# A Nanobody Against a Rhodanese Domain

The target was a rhodanese domain-containing protein from Actinomycetota, possibly represented here by a single domain. The site considered was a surface of helices and loops with a small contribution from a strand, and the binder was a nanobody (VHH).

Target sequence: MDHTVHEVTVEELAASREGGVTVLDVRSPQEYAQGHVPGAVNVTLEELLSAPAAAGTDGVHVVCQSGHRSAEAVRALQEAGVTAVSVAGGTSAWIESGRDVEGGEQ

Starting nanobody: ELQLVESGGGLVQAGGSLTVSCAASGFTLSGYLTGWSRQAPGKERELVAYIFSNGFIRYEDTVKGRFTISRDNAKNTLYLQMNSLKPEDTAMYYCARSDPDYPGHFYWGQGTQVTVSG

Residues were numbered sequentially along each chain, without an antibody numbering scheme. All structures and mutational effects were inferred from computational predictions, and none was measured. Each mutant was compared with the parent sequence, the best design up to that point.

## The binding loops

The first mutation was Phe56→Lys in CDR2, the nanobody's second binding loop, and the predicted binding call was a loss. An aromatic ring gave way to a flexible, positively charged chain. Neither the starting nanobody nor the mutant could be placed reliably on the target, so no contact explained the difference.

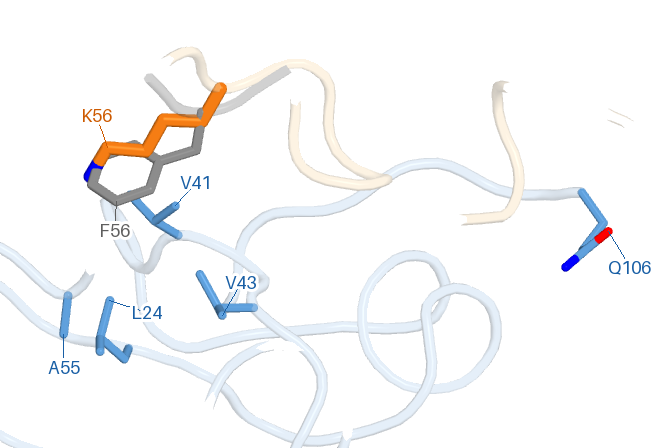
Phe56→Lys is shown with the old side chain in gray, the new one in orange, and target Leu24, Val41, Val43, Ala55 and Gln106 in blue. In every panel, a dashed line is a polar contact in that particular model; the text counts only contacts that most of the models share.

Once Pro100→Val was introduced in CDR3, the modelled interaction weakened. Proline restrains the backbone, so its removal may have loosened the loop, although the binding geometry remained uncertain.

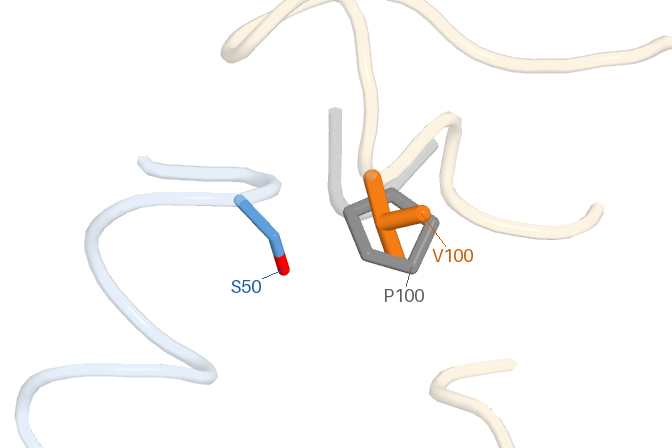
Pro100→Val appears near target Ser50, with the old binder laid onto the new pose.

Leu33→Trp in CDR1 was a predicted regression from the parent sequence. It put the bulkiest aromatic side chain in place of an aliphatic one, and gave no dependable contacts to interpret.

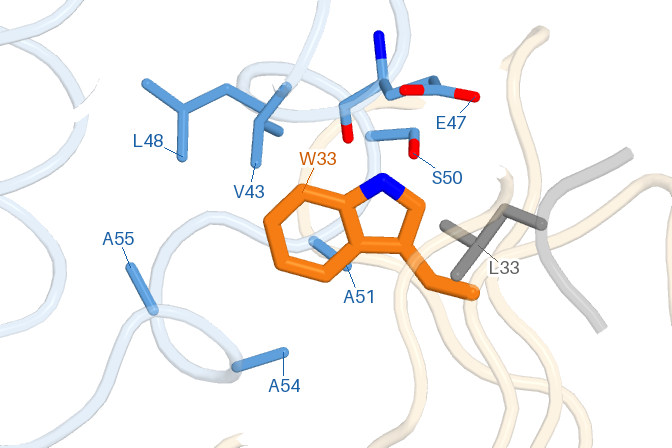
Leu33→Trp is shown among target residues including Glu47, Leu48, Ala51 and Ala54.

For Leu33→Phe, the computed call was a loss. With tryptophan also disfavored, this suggested that aromatic bulk did not suit the position, though no settled pose confirmed it.

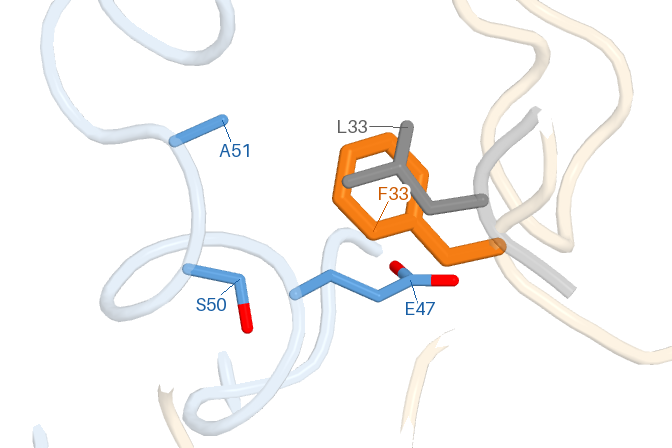
Leu33→Phe is shown with target Glu47, Ser50 and Ala51.

When Ser53→Gly and Arg58→Asn were introduced together in CDR2, predicted binding weakened. The loop lost a hydroxyl and a positive charge. The complex remained ill defined, and the two effects could not be separated.

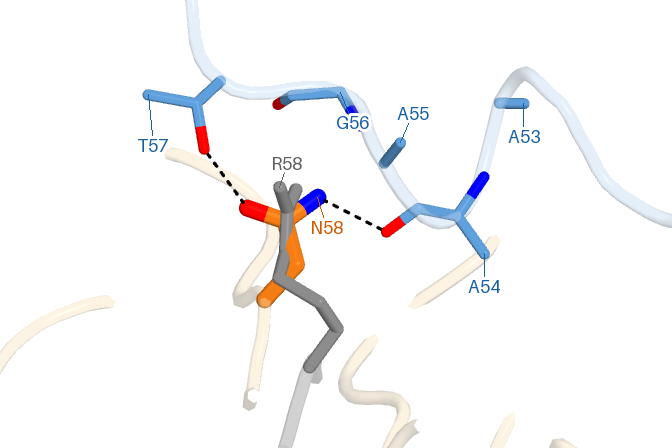
Arg58→Asn appears beside the target stretch from Ala53 to Thr57.

Leu33→Ser registered as a computed step back from the parent sequence. A small polar residue thus fell short as the aromatics had, perhaps because the position needed a modest hydrophobic group. Reliable contacts were again lacking.

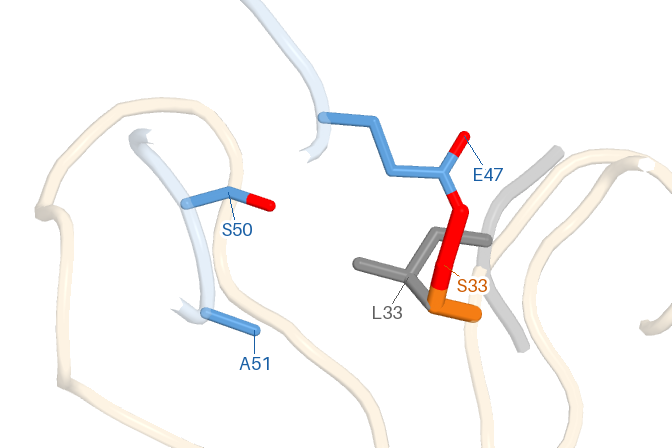
Leu33→Ser is drawn with target Glu47, Ser50 and Ala51.

The predicted call for Phe52→Arg in CDR2 was a loss. Exchanging a ring for a charged group may have removed useful nonpolar surface, but the placement was too uncertain to tell. The starting nanobody remained the parent sequence.

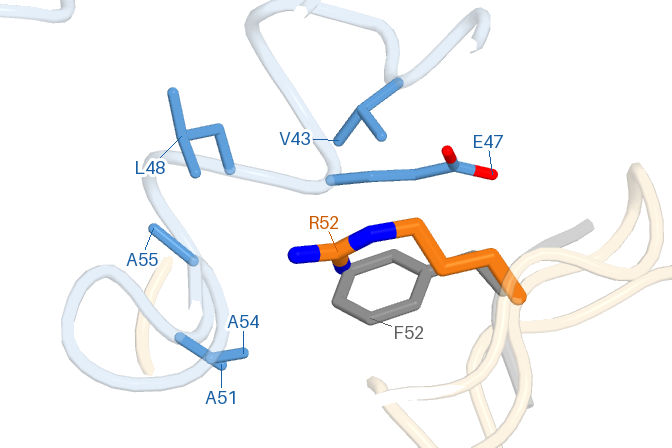
Phe52→Arg is shown among target residues including Val43, Glu47, Leu48 and Ala55.

## CDR2 and the target backbone

Once Phe56→Lys and Arg58→Asn were combined, the modelled interaction strengthened, and both were carried forward. A credible pose emerged, in which binder Lys56 hydrogen-bonded to the backbone of target Ala54 and Ala55, while binder Asn58 rested against that same Ala54. Since Lys56 alone had been unfavorable, Asn58 made the difference in this background, possibly because a short, neutral amide fitted against the small target residues more easily than arginine. Whether it needed Lys56 was not established.

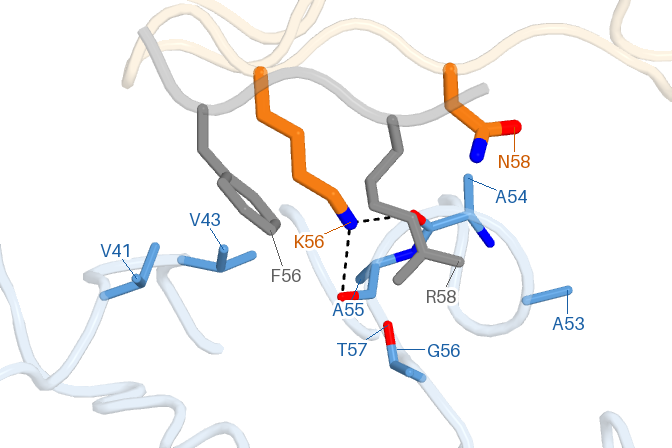
Phe56→Lys and Arg58→Asn appear with target Val41, Val43 and Ala53 through Thr57.

Asn54→Arg in CDR2 was a predicted improvement on the parent sequence and was retained. The asparagine had hydrogen-bonded to the backbone of target Asn42 and touched target Gln106. Arginine lay against target Pro29 and Asn42 and hydrogen-bonded to the latter, its long chain plausibly supplying both reach and packing surface.

The pose also shifted. The backbone of binder Leu33 gained a hydrogen bond to target Glu47, and binder Leu47 and Tyr50 met target Ala53 and Ala54, respectively. Binder Lys56 lost its bonds to the target backbone, and binder Gly104 its bond to target Ser50, so the gain may have reflected the whole rearrangement.

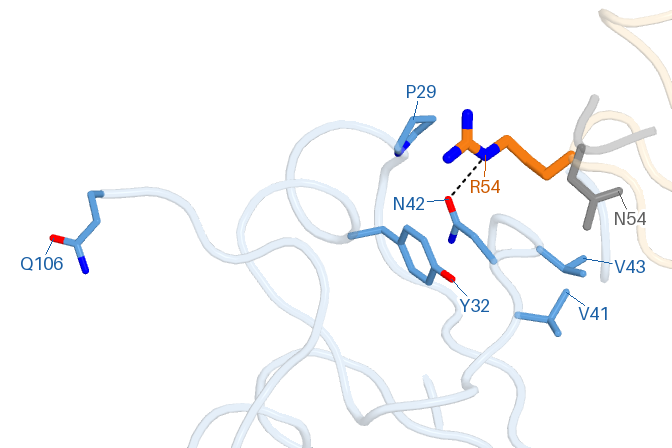
Asn54→Arg is shown among target residues including Pro29, Asn42 and Gln106.

## The surface around target Glu47

For Phe52→Thr, the computed binding call was a large loss. The parent's ring had lain against target Val43, Glu47, Leu48, Ala54 and Ala55, a mostly nonpolar patch. Threonine was probably too small to cover it, and the mutant had no reliable placement.

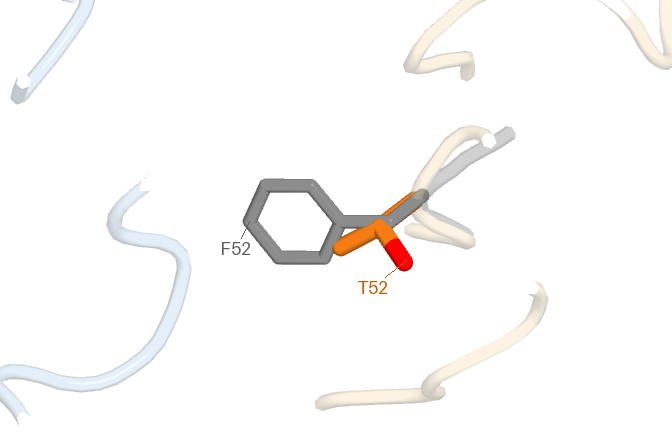
Phe52→Thr is shown with the old binder laid onto the new pose and no target residue near enough to draw.

With Ser53→Gly, the predicted interaction weakened sharply and the pose became uncertain. Serine had hydrogen-bonded to target Glu47 through both its backbone and its hydroxyl. Glycine removed the hydroxyl, a good partner for a carboxylate, and may also have made the loop too flexible.

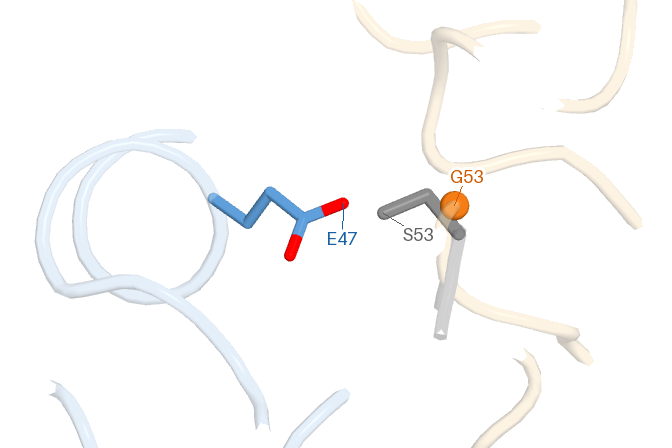
Ser53→Gly is drawn with target Glu47.

Tyr32→Leu in CDR1, together with Asn58→Glu, was a large computed regression. Binder Tyr32 had only grazed target Glu47, whereas binder Asn58 had lain along target Ala54, Ala55 and Gly56 and hydrogen-bonded to the Ala55 backbone. Glutamate cannot donate a hydrogen bond as an amide can, which offered one explanation, but the mutant gave no trustworthy complex and neither change was isolated.

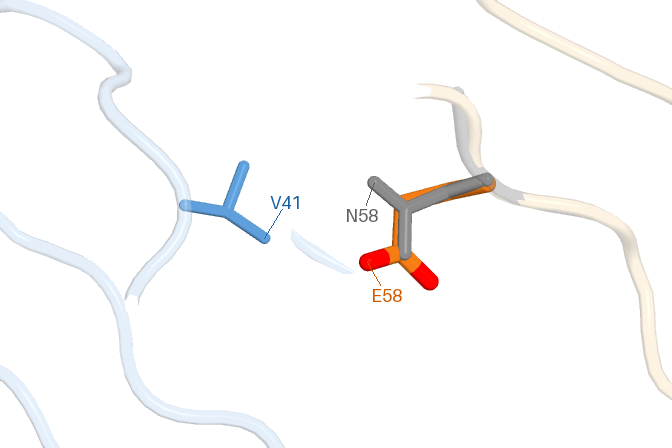
Asn58→Glu appears near target Val41, with the old binder superimposed on the new pose.

The predicted call for Leu33→Val was a gain, and this mutant became the parent sequence. Valine kept the backbone hydrogen bond and packing with target Glu47, and touched target Ala51 in place of Ala54. Elsewhere, binder Asn58 lost its packing against target Ala54, and binder Lys64 its hydrogen bond to target Thr57. A compact hydrophobic group seemed to suit this position, consistent with the losses for tryptophan, phenylalanine and serine in the starting background.

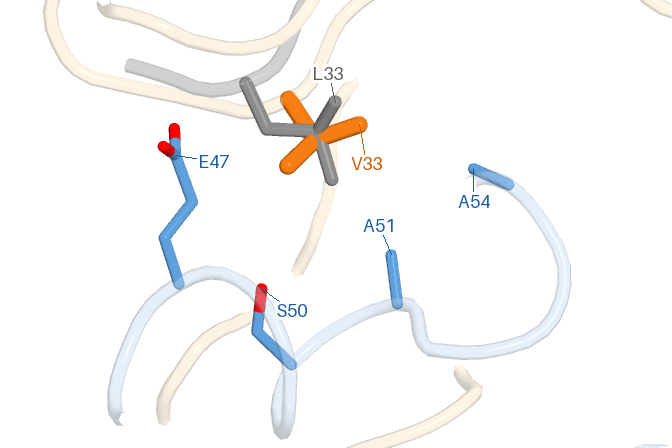
Leu33→Val is shown with target Glu47, Ser50, Ala51 and Ala54.

## The polar contacts of CDR1 and CDR2

Once Val33→Leu and Arg54→Glu were introduced, modelled binding weakened greatly and no dependable pose remained. The first mutation undid the valine that touched target Glu47 and Ala51. The second removed an arginine that, besides meeting target Pro29 and Asn42, by now formed a salt bridge with target Glu105 and a backbone hydrogen bond to target Gln106. An earlier parent had held a defined pose with Leu33 and differed from this mutant only at binder position 54. That implicated the new glutamate, perhaps through its shorter reach and repulsion from target Glu105.

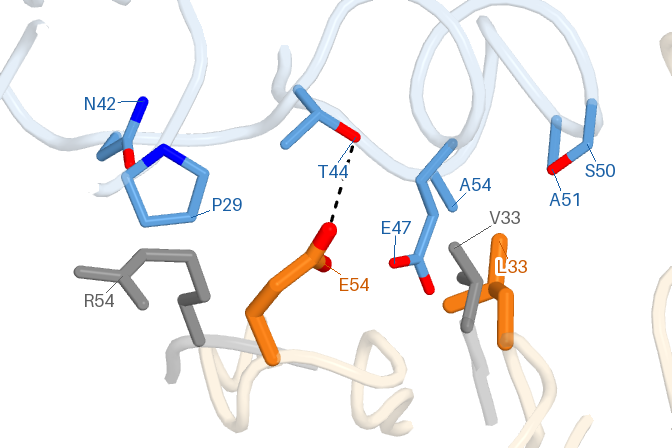
Arg54→Glu and Val33→Leu appear among target residues including Pro29, Asn42, Glu47 and Ala51.

## The aromatic residues and their neighbors

Phe52→Ile was a large predicted regression from the parent sequence. Isoleucine preserved hydrophobicity, yet the ring's contacts with target Val43, Leu48 and their neighbors gave way to an uncertain placement. The patch apparently called for a broad, flat side chain as well as a nonpolar one.

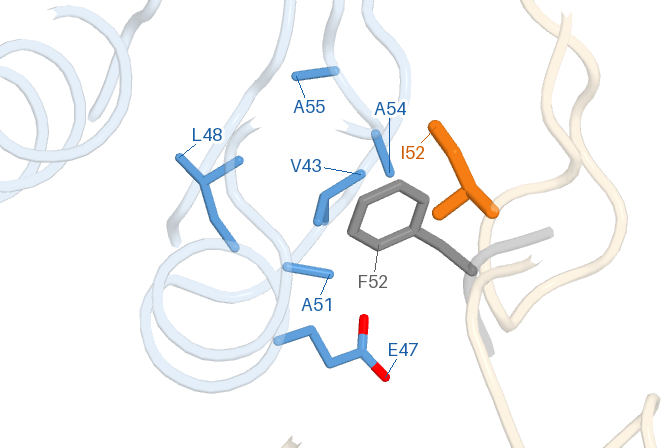
Phe52→Ile is drawn with target Val43, Glu47, Leu48, Ala51, Ala54 and Ala55.

For binder Tyr32→Asn, the computed call was a loss. Both side chains made only glancing contact with target Glu47. However, binder Val33 lost its backbone bond to that glutamate and its packing against target Ala51, and binder Phe52 parted from target Leu48. The tyrosine may therefore have acted indirectly, by holding nearby residues in position.

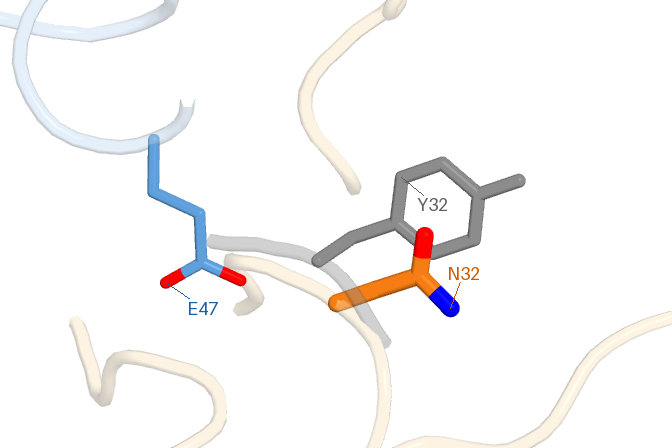
Binder Tyr32→Asn is shown beside target Glu47.

When Gly31→Tyr in CDR1 was paired with Ser53→Phe, the predicted interaction weakened severely. Binder Gly31 had scarcely reached target Glu47, while binder Ser53 had hydrogen-bonded to it. Added bulk and the missing serine hydroxyl were both plausible causes, but the complex was poorly defined and the loss could not be assigned to either mutation.

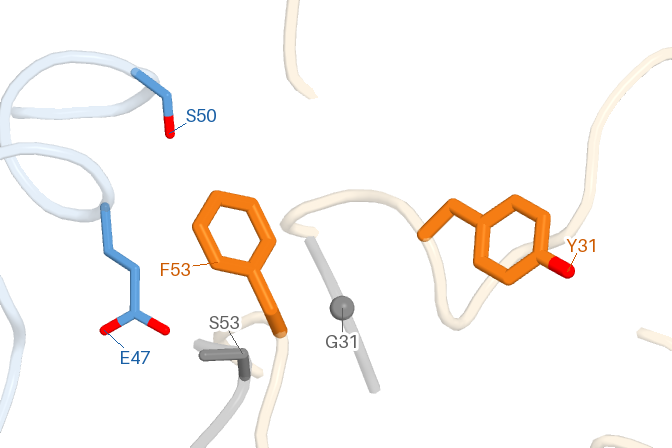
Ser53→Phe and Gly31→Tyr appear with target Glu47 and Ser50.

Phe52→Tyr registered as a computed regression. The ring kept most of its packing and the hydroxyl bonded to the backbone of target Ala55, but contact with target Leu48 disappeared. Binder Val33 also lost its backbone bond to target Glu47, and binder Arg54 and Lys56 lost their packing against target Asn42 and Leu24, respectively. Accommodating the hydroxyl apparently cost more than its hydrogen bond returned.

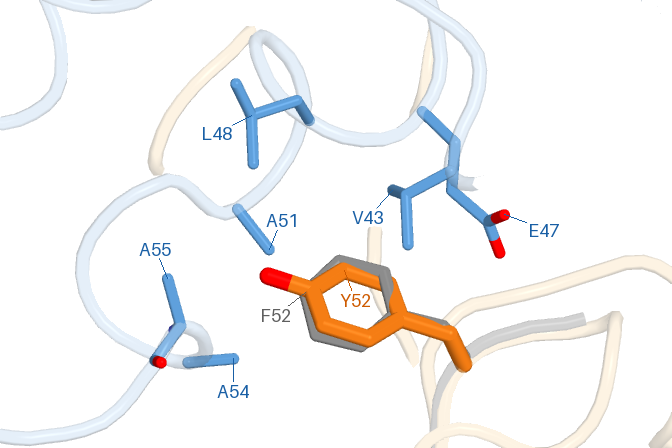
Phe52→Tyr is shown among target residues including Val43, Leu48 and Ala55.

The predicted call for Phe52→Ala was a large loss. Only a methyl group remained where the ring had covered the target's nonpolar patch, and the binder could no longer be placed with confidence. This supported a need for an aromatic ring, since threonine and isoleucine had also cost more than tyrosine.

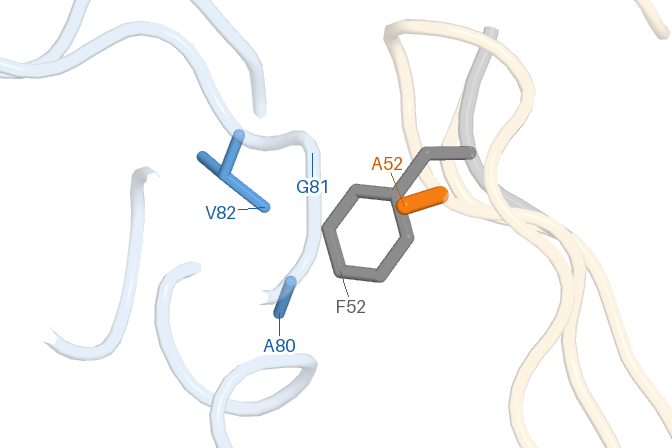
Phe52→Ala appears with target Ala80, Gly81 and Val82, with the old binder laid onto the new pose.

## The interface as a whole

The best design carried Leu33→Val, Asn54→Arg, Phe56→Lys and Arg58→Asn. Its predicted binding was far better than that of the starting nanobody, although confidence in the modelled interface was only moderate.

Final nanobody: ELQLVESGGGLVQAGGSLTVSCAASGFTLSGYVTGWSRQAPGKERELVAYIFSRGKINYEDTVKGRFTISRDNAKNTLYLQMNSLKPEDTAMYYCARSDPDYPGHFYWGQGTQVTVSG

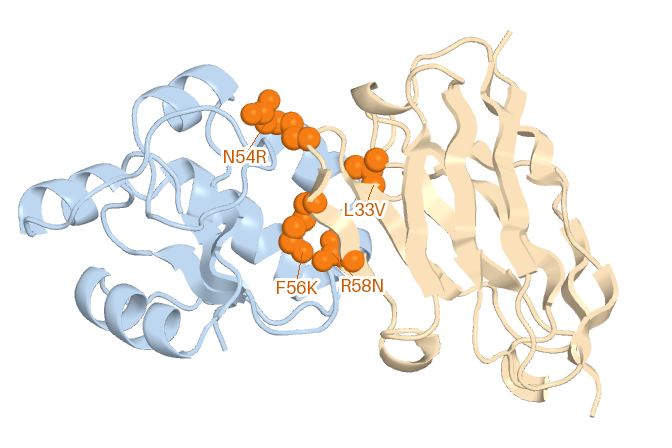
The final complex is shown with the target in pale blue, the binder in pale orange, and side chains that differ from the start as orange spheres.

The predictions favored an interface carried mainly by CDR2. At its center were phenylalanine at binder position 52, covering the target patch around Val43 and Leu48, and serine at 53, hydrogen-bonding to target Glu47. Around them, the preferred binder residues were a long, positive arginine at 54 toward target Asn42 and Glu105, a neutral amide at 58 along the backbone of target Ala54 and Ala55, and a compact valine at 33. Binder Lys56 lay against target Leu24, Val41 and Val43, but was favored only in company with Asn58.

Supporting contacts went untested by mutation. Binder Leu47, Tyr50 and Phe106 covered target alanines, binder Gly104 paired backbones with target Ser50, and binder Lys64 formed a salt bridge with target Asp58. Binder Asp61 hydrogen-bonded to target Thr57 while sitting near the like charge of target Asp58.

On the binder, the predictions disfavored every tested replacement of Phe52, Ser53, Tyr32 and Pro100, along with aromatics or serine at 33 and glutamate at 54 or, less certainly, at 58. Overall, they favored a plain aromatic ring on the target's nonpolar patch, surrounded by hydrogen-bond donors matched to its acidic side chains and exposed backbone.